Changing a nanobody's contacts with a helical patch on a bacterial hydrolase

The surface this nanobody covers is mostly helical, with small and nonpolar side chains set among charged ones. It belongs to a gamma-glutamyl-gamma-aminobutyrate hydrolase family protein from Bacillota. All structures and binding effects here are model predictions, and experiments might show something different.

Target sequence: MKPIIAITPNLDEELATLKHAYADCVVKAGGIPVMIPFGISENDIAQLAGLADGLLLSGGADVDPSSFGESPHRELGRVTPERDRVEFGLTREFVKRDKPIFAICRGIQVLNAALGGSLYQDIASQCPGSHQHTQKASRSHLSHTVAVEEGSLLHRIAGTGEFKVNSFHHQSIKRPAPGLRITAKSADGIVEALEGESHSFTLGVQWHPEDTAAADDVSRSLFEAFVASCRKSGKSS

Starting nanobody: QLQLVESGGGLVQAGGSMRLSCAASRNIKRYEMGWHRQAPGKQRELVAKILYDFTDYADSVKGRFTISRDNTKNTVYLQMNSLKVEDTAVYYCAAYEIWTGKTYWGQGTQVTVSS

Backbone model:
């Protein structure tokens, strides 16, 4: 049976929205995408985590800095506390159950914050010497290189220690959460990937592989490996 | 066109071991590689498959057979231990290209398990 992949959407006032590319990549990789709405209770979140085979944390706006003990930086963008609440709950439940998590852009930041890590709220003002991380080129352009730790999950999926990615973020990982490990950085030292140290599959990436998967082998490999990791657990749930 | 060539088949006594190899004409990293078998008068069945580090096996071979891959050699292996007469079949290597849904097949190699 195909694995059921829970995908968190954006919350834009009264609308839960999801870019089509997220669902398309899950379908092409052999999974069934299911969008998780908001306004659900902690018990509902736990029950959904029991039913789904994997969690895909999608991109979006900024994480509320109160979740990592900080006051808002003046460059903080829009925050969506209800989205944070649902995604933090789902993240914790999936980690507890050792179910696969793939986290994209905002998703890597949610993964980190939910598990006790922290973020730079604005790269430009908080990380001197940083390069451009909100590219002006099209979303499909692979603008900069990431260096990947040898032997990491990401390295095994990509088949190389170095490759180019797109970039559309002004925040980044500051302190990785306990149990998460940094496995990729850009040349300016900005964190580009996190992995779970003792999890079967927990991977966060700071770029947008859903926007490059049509033409980029590494981007497709990420979705293929994620969905494959969900299949070995999916029949018992 | 991806081409697949199996080798390592032959005659083996029950309880014995054998290793099949499948050489691919190009890189296999992004293919779900698998072994299927067809006994005389039966339909072809999945034996084992591998994608990245994730494996799956038919119930009839769990604990006896191991699929593995070496991407640097573009080669997939099937280690078959504790062989039984009912394992007698033609074994086929398959490559499934997930993003397109296309499947490529080898020509097969005969495995005969004698009592």
């Amino acid at each position: 049976m195909k694995p059921i992949i829970a995908i968190t959407p954006n919350l834009d006032e009264e609308l839960a929205t999801l870019k089509h590319a997220y669902a398309d990549c899950v379908v092409k990789a052999g999974g069934i995408p299911v969008m998780i709405p908001f306004g659900i209770s902690e018990n509902d979140i736990a029950q959904l985590a029991g039913l789904a085979d994997g969690l895909l944390l999608s991109g979006g706006a900024d994480v509320d800095p109160s979740s990592f003990g900080e006051s808002p930086h003046r460059e903080l963008g829009r925050v969506t506390p209800e989205r944070d609440r649902v995604e933090f709950g789902l993240t914790r439940e999936f980690v507890k159950r050792d179910k696969p998590i793939f986290a994209i852009c905002r998703g890597i930041q949610v993964l980190n914050a939910a598990l006790g890590g922290s973020l730079y709220q604005d790269i430009a003002s908080q990380c001197p010497g940083s390069h451009q991380h909100t590219q002006k080129a099209s979303r499909s352009h692979l603008s900069h290189t990431v260096a990947v730790e040898e032997g990491s999950l990401l390295h095994r999926i990509a088949g190389t220690g170095e490759f180019k990615v797109n970039s559309f973020h002004h925040q980044s990982i500051k302190r990785p959460a306990p149990g998460l490990r940094i496995t990729a950085k850009s040349a300016d030292g900005i964190v580009e990937a996190l992995e779970g140290e003792s999890h079967s599959f927990t991977l966060g990436v700071q770029w947008h592989p859903e926007d490059t998967a049509a033409a980029d082998d590494v981007s497709r490999s990420l979705f293929e490996a994620f969905v494959a990791s969900c299949r070995k657990s999916g029949k018992s749930s | 066109q991806l081409q697949l060539v199996e080798s390592g088949g032959g005659l083996v006594q029950a309880g014995g071991s054998m290793r099949l190899s499948c050489a691919a004409s190009r890189n296999i990293k992004r293919y779900e590689m698998g072994w299927h078998r067809q006994a005389p008068g039966k339909q072809r069945e999945l034996v084992a498959k591998i994608l990245y580090d994730f494996t799956d096996y038919a119930d009839s071979v769990k604990g006896r057979f191991t699929i593995s891959r070496d991407n640097t050699k573009n080669t997939v292996y099937l280690q078959m231990n504790s062989l039984k007469v009912e394992d007698t079949a033609v074994y086929y290597c398959a490559a499934y290209e997930i993003w397109t849904g296309k499947t490529y097949w080898g020509q097969g190699t005969q495995v005969t398990v004698s009592s």

Residues are numbered sequentially along each chain, without an antibody numbering scheme. At the start, the binder's CDR1 loop makes mainly polar contacts through K29, R30 and E32. CDR2 lays L51, Y52 and F54 against the target, and CDR3 adds I98 and W99. Each variant is made from the running best and compared with it.

The first variant is R30E. The binder's R30 lies against target D217 and R220 and forms salt bridges with D217 and E224, though it shares R220's positive charge. The variant scores below the starting design, which remains the running best. No reliable bound arrangement emerges, so its contacts are unknown. Glutamate might suit target R220, but it would also face two acidic residues, probably a poor exchange.

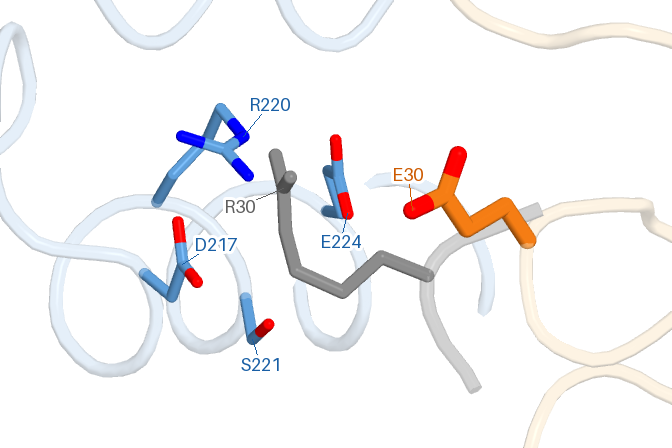
R30E near target D217, R220, S221 and E224, with the old side chain in gray, the new one in orange and target residues in blue. Dashes in these pictures mark polar contacts in a single prediction; the text counts only contacts that most of the models share.

R30Q/E32Q puts neutral amides in place of two binder charges: R30, paired with target D217 and E224, and E32, paired with target R231. This scores below the running best, and its placement on the target is uncertain. Glutamine can hydrogen bond but cannot form a salt bridge, which may explain the drop, although neither change can be blamed separately.

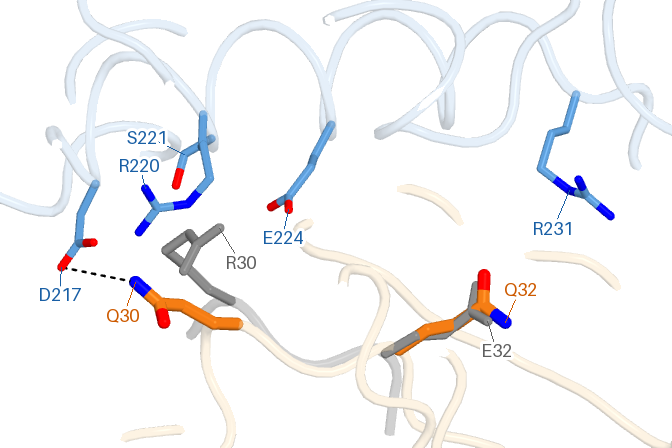
R30Q/E32Q with target D217, R220, E224 and R231.

In CDR2, L51F enlarges a leucine that rests on target A228. The result scores below the running best, with no dependable picture of the complex. A rigid ring may be harder than leucine to fit against the helix.

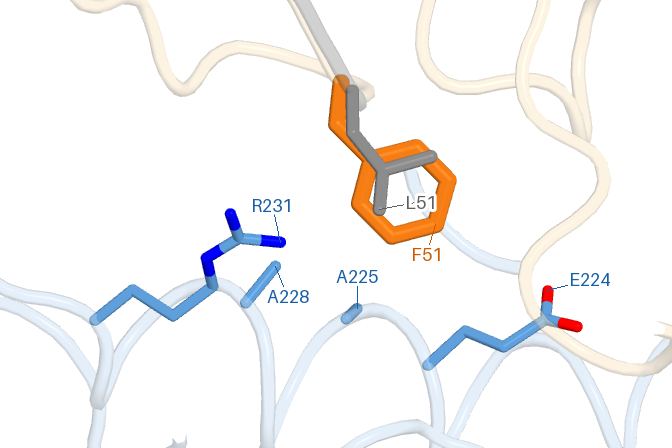
L51F beside target E224, A225, A228 and R231.

R30D puts a short acidic side chain where arginine bridges target D217 and E224. It scores below the running best. The binder cannot be placed with confidence, but as with glutamate, repulsion from those target acids is a reasonable guess.

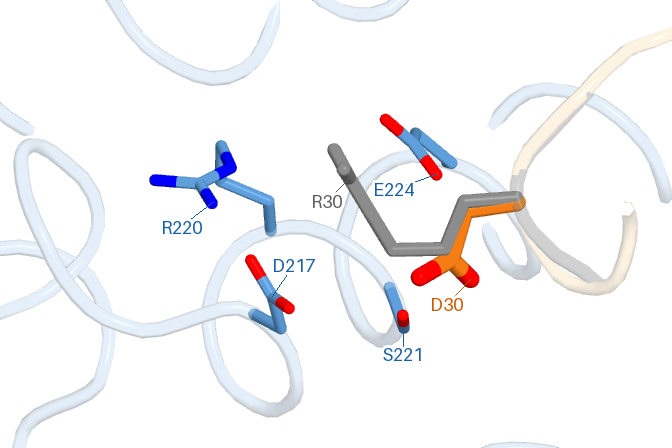
R30D, overlaid on the earlier design's pose, with target D217, R220, S221 and E224.

R30Y swaps the same arginine, with its salt bridges and its packing against target D217 and R220, for a large neutral ring. This variant also scores below the running best and has no trustworthy pose. Bulk and a hydroxyl apparently cannot stand in for arginine's positive charge and flexible reach.

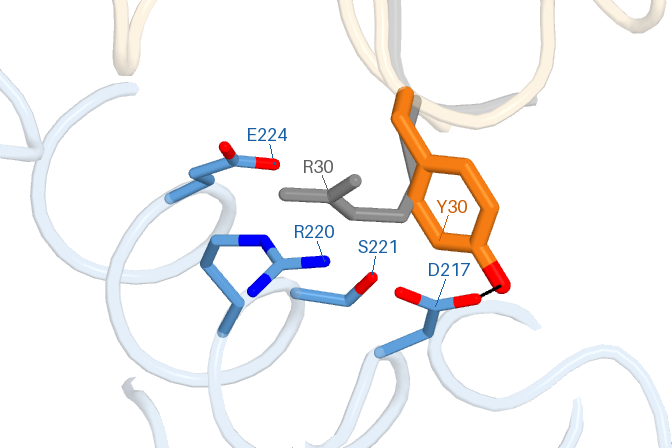
R30Y among target D217, R220, S221 and E224.

Y52F removes the hydroxyl from a binder tyrosine that contacts target I157, S221, E224 and A225 and hydrogen bonds to S221 and E224. It scores about level with the running best and is not kept. Phenylalanine touches the same residues without the hydrogen bonds, and binder R30 loses its salt bridge to target D217. The ring seems to supply most of what this position contributes.

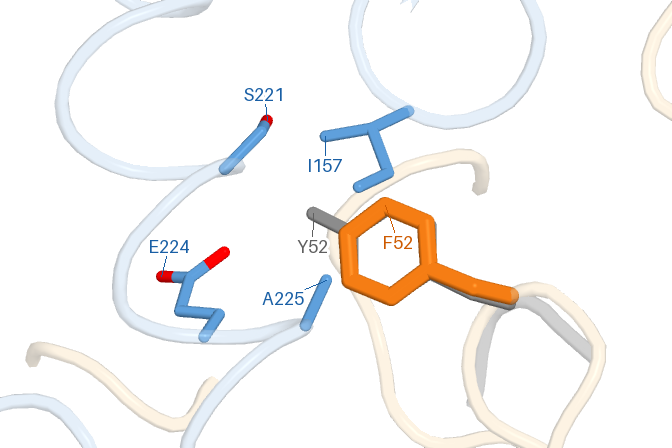
Y52F against target I157, S221, E224 and A225.

D53E adds one methylene to the binder acid that pairs with target R156. The variant scores above the starting design and becomes the running best. E53 keeps that salt bridge, while binder W99 loses contact with target A213. The contacts show no obvious gain, though the longer side chain may meet the arginine with less strain.

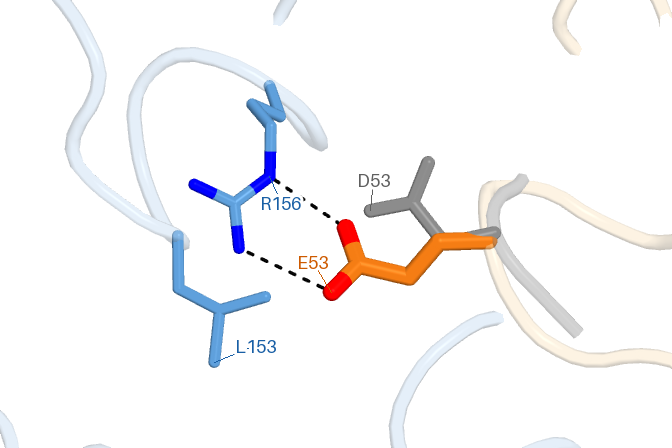
D53E beside target L153 and R156.

With E53 in place, E32Y/T55S alters the binder's salt bridge partner for target R231 and a threonine that only grazes target S233, G234 and S236. The pair scores about even with the running best, so neither change carries forward. Y32 hydrogen bonds to target R231, and S55 just brushes target G234. A neutral polar contact may be an adequate substitute for this salt bridge, unless the two changes offset each other.

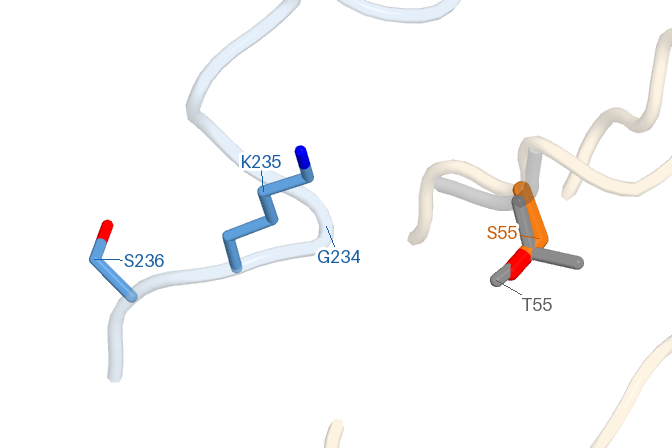
T55S near target G234, K235 and S236.

L51K introduces a positive charge at a leucine that now lies against target E224 and A228. It scores far below the running best, and the complex is too uncertain to read. Although lysine might have paired with target E224, it could pay more for shedding water against A228 and for approaching R231.

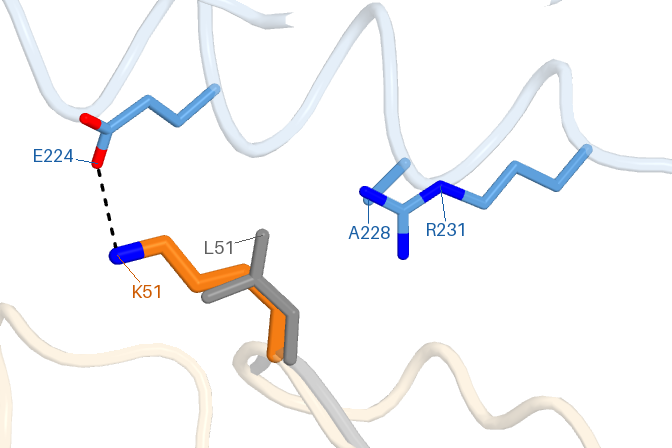
L51K with target E224, A228 and R231.

R30Q/Y52W changes two binder residues that share target partners. R30 bridges to D217 and E224 and hydrogen bonds to S221, while Y52 bonds to S221 and E224 and sits against I157 and A225. The variant scores far below the running best and yields no credible pose. Lost charge pairing and an oversized ring could both contribute, but their effects cannot be separated.

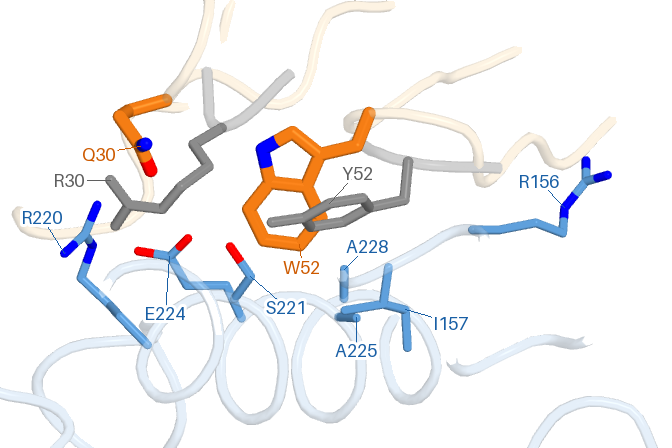
R30Q/Y52W amid target residues including I157, R220, S221, E224 and A225.

L51K/F54Y replaces the leucine over target E224 and A228 with lysine and adds a hydroxyl to the ring nestled among target F201, A225, A228 and S229. This combination scores far below the running best, again without a reliable placement. L51K alone causes a large drop, so the result says little about tyrosine at binder position 54.

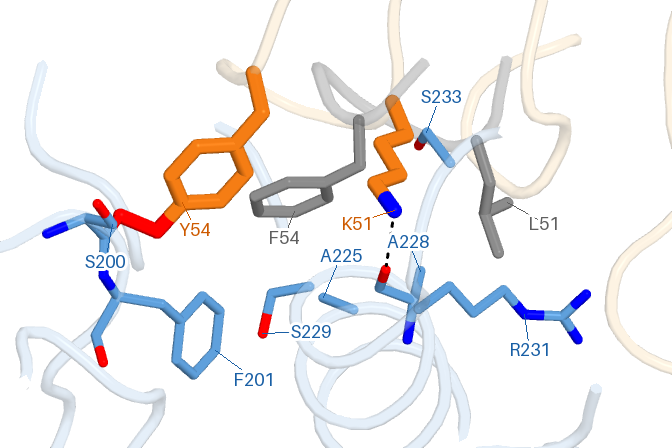
L51K/F54Y near target F201, A225, A228, S229 and R231.

Y52F now appears on the design carrying E53, where the tyrosine still hydrogen bonds to target S221 and E224. Here it scores above the running best and is kept. F52 packs against target I157, S221 and A225 but no longer E224. Binder W99 regains target A213, and binder R30 loses its salt bridge to target E224. Since the same change was neutral with D53, E53 may let the loop settle in a way that favors a plain ring. A change's value can depend on its neighbors.

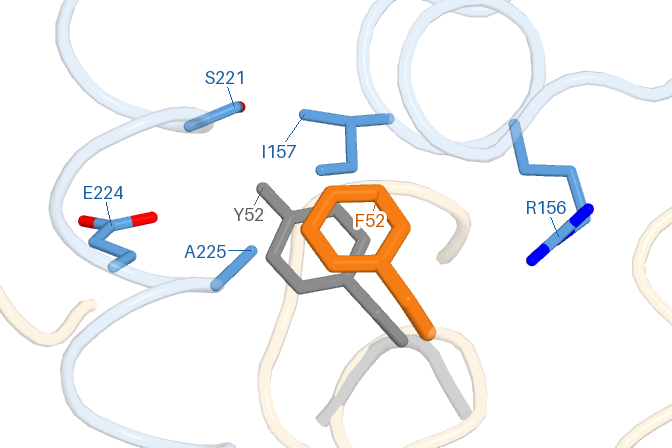
Y52F with target R156, I157, S221, E224 and A225.

T55P/I98V combines a proline at a CDR2 position lacking any consistent target contact with a shorter side chain where I98 touches target A29 and E224. Scoring above the running best, the variant takes its place. V98 touches the same target residues, and P55 makes no lasting contact, so the contacts do not explain the gain. Proline may stiffen the loop, or valine may fit more easily.

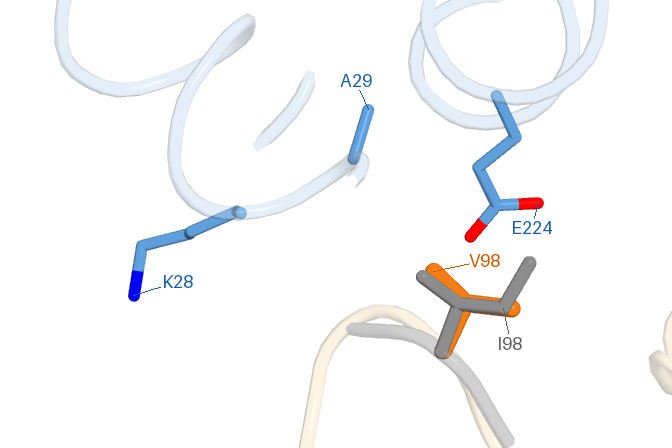
I98V next to target K28, A29 and E224.

In CDR3, Y96R replaces a tyrosine that has no stable contact with the target. It scores above the running best and carries forward. R96 has no regular target partner either, although binder K29 now rests against target G159. Any benefit is probably indirect, perhaps through loop shape or overall charge.

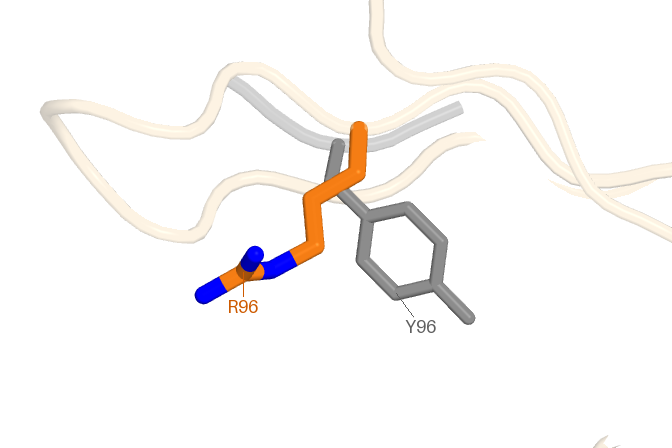
Y96R, with no target residue close enough to be drawn.

L51F/Y57R changes the leucine lying on target E224 and A228, along with a tyrosine that only skims target S233 and K235. The pair scores below the running best and is dropped. F51 keeps leucine's partners, and R57 finds no steady one. Binder K29 gains a hydrogen bond to the backbone of target R156, and binder F52 reaches target E224. Meanwhile, the binder's R30, D56 and V98 lose contacts with the target's I157 backbone, R231 and E224, respectively. The larger ring may shift the binder, which would fit the drop with L51F alone, but Y57R could contribute too.

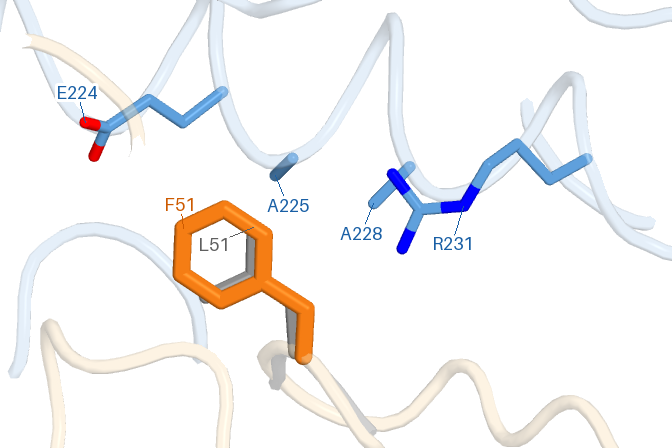
L51F against target E224, A225, A228 and R231.

K49A/D56N removes two binder charges that both lie against target R231, the lysine bringing a like charge close to it. The variant scores about the same as the running best, which stays in place. A49 no longer holds any target contact, while N56 still touches R231. Relief from repulsion may cancel a lost attraction, or both charges may matter little.

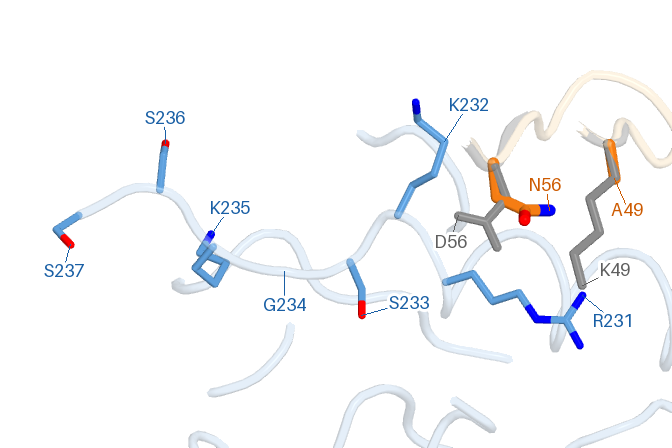
K49A/D56N beside the target stretch from R231 to S237.

K29H/Y31L changes the binder lysine resting on target G159 and a CDR1 tyrosine with no persistent target contact. It scores above the running best, and both changes are kept. H29 stays against target G159 and adds a hydrogen bond to the backbone of I157, while L31 has no regular partner. That bond is a plausible source of the gain, though an effect of leucine on the loop cannot be excluded.

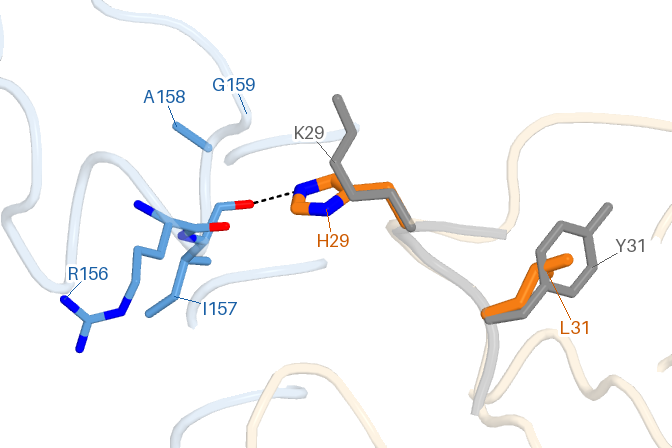
K29H/Y31L near target R156, I157, A158 and G159.

This variant is the best design overall. It carries K29H/Y31L/Y52F/D53E/T55P/Y96R/I98V, scores far above the starting nanobody and has a confidently predicted interface.

Final sequence: QLQLVESGGGLVQAGGSMRLSCAASRNIHRLEMGWHRQAPGKQRELVAKILFEFPDYADSVKGRFTISRDNTKNTVYLQMNSLKVEDTAVYYCAAREVWTGKTYWGQGTQVTVSS

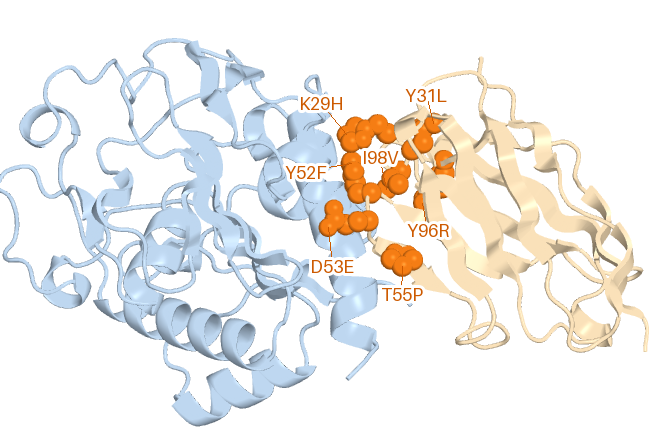
The whole final complex, with the target in pale blue, the binder in pale orange and side chains that differ from the start as orange spheres.

Against this target, the predictions favor a nonpolar CDR2 surface over target I157, F201, A225 and A228: leucine at binder position 51 and phenylalanine at 52 and 54. The preference for F52 over tyrosine appears once position 53 is glutamate, which pairs with target R156. In CDR3, V98 covers target A29, and W99 spreads across target C25, K28, A213, R220, F223 and E224. The case for binder W99 and F54 rests on their modelled contacts, since the first is never changed and the second never alone.

Around that core, the predictions favor arginine at binder position 30, where every variant with a replacement scores lower. In the final complex it hydrogen bonds to target S221 and the backbone of I157 and A158 instead of forming its original salt bridges, so its reach and hydrogen bond donors may matter as much as its charge. Binder H29 engages the same stretch of backbone. The binder positions facing target R231, namely 32, 49 and 56, appear more tolerant. R96 helps without steady contact, while P55 and L31 arrive only as parts of favorable pairs. For predicted binding, the things to avoid are acidic or neutral replacements for binder R30, and a larger ring or especially a lysine in place of L51.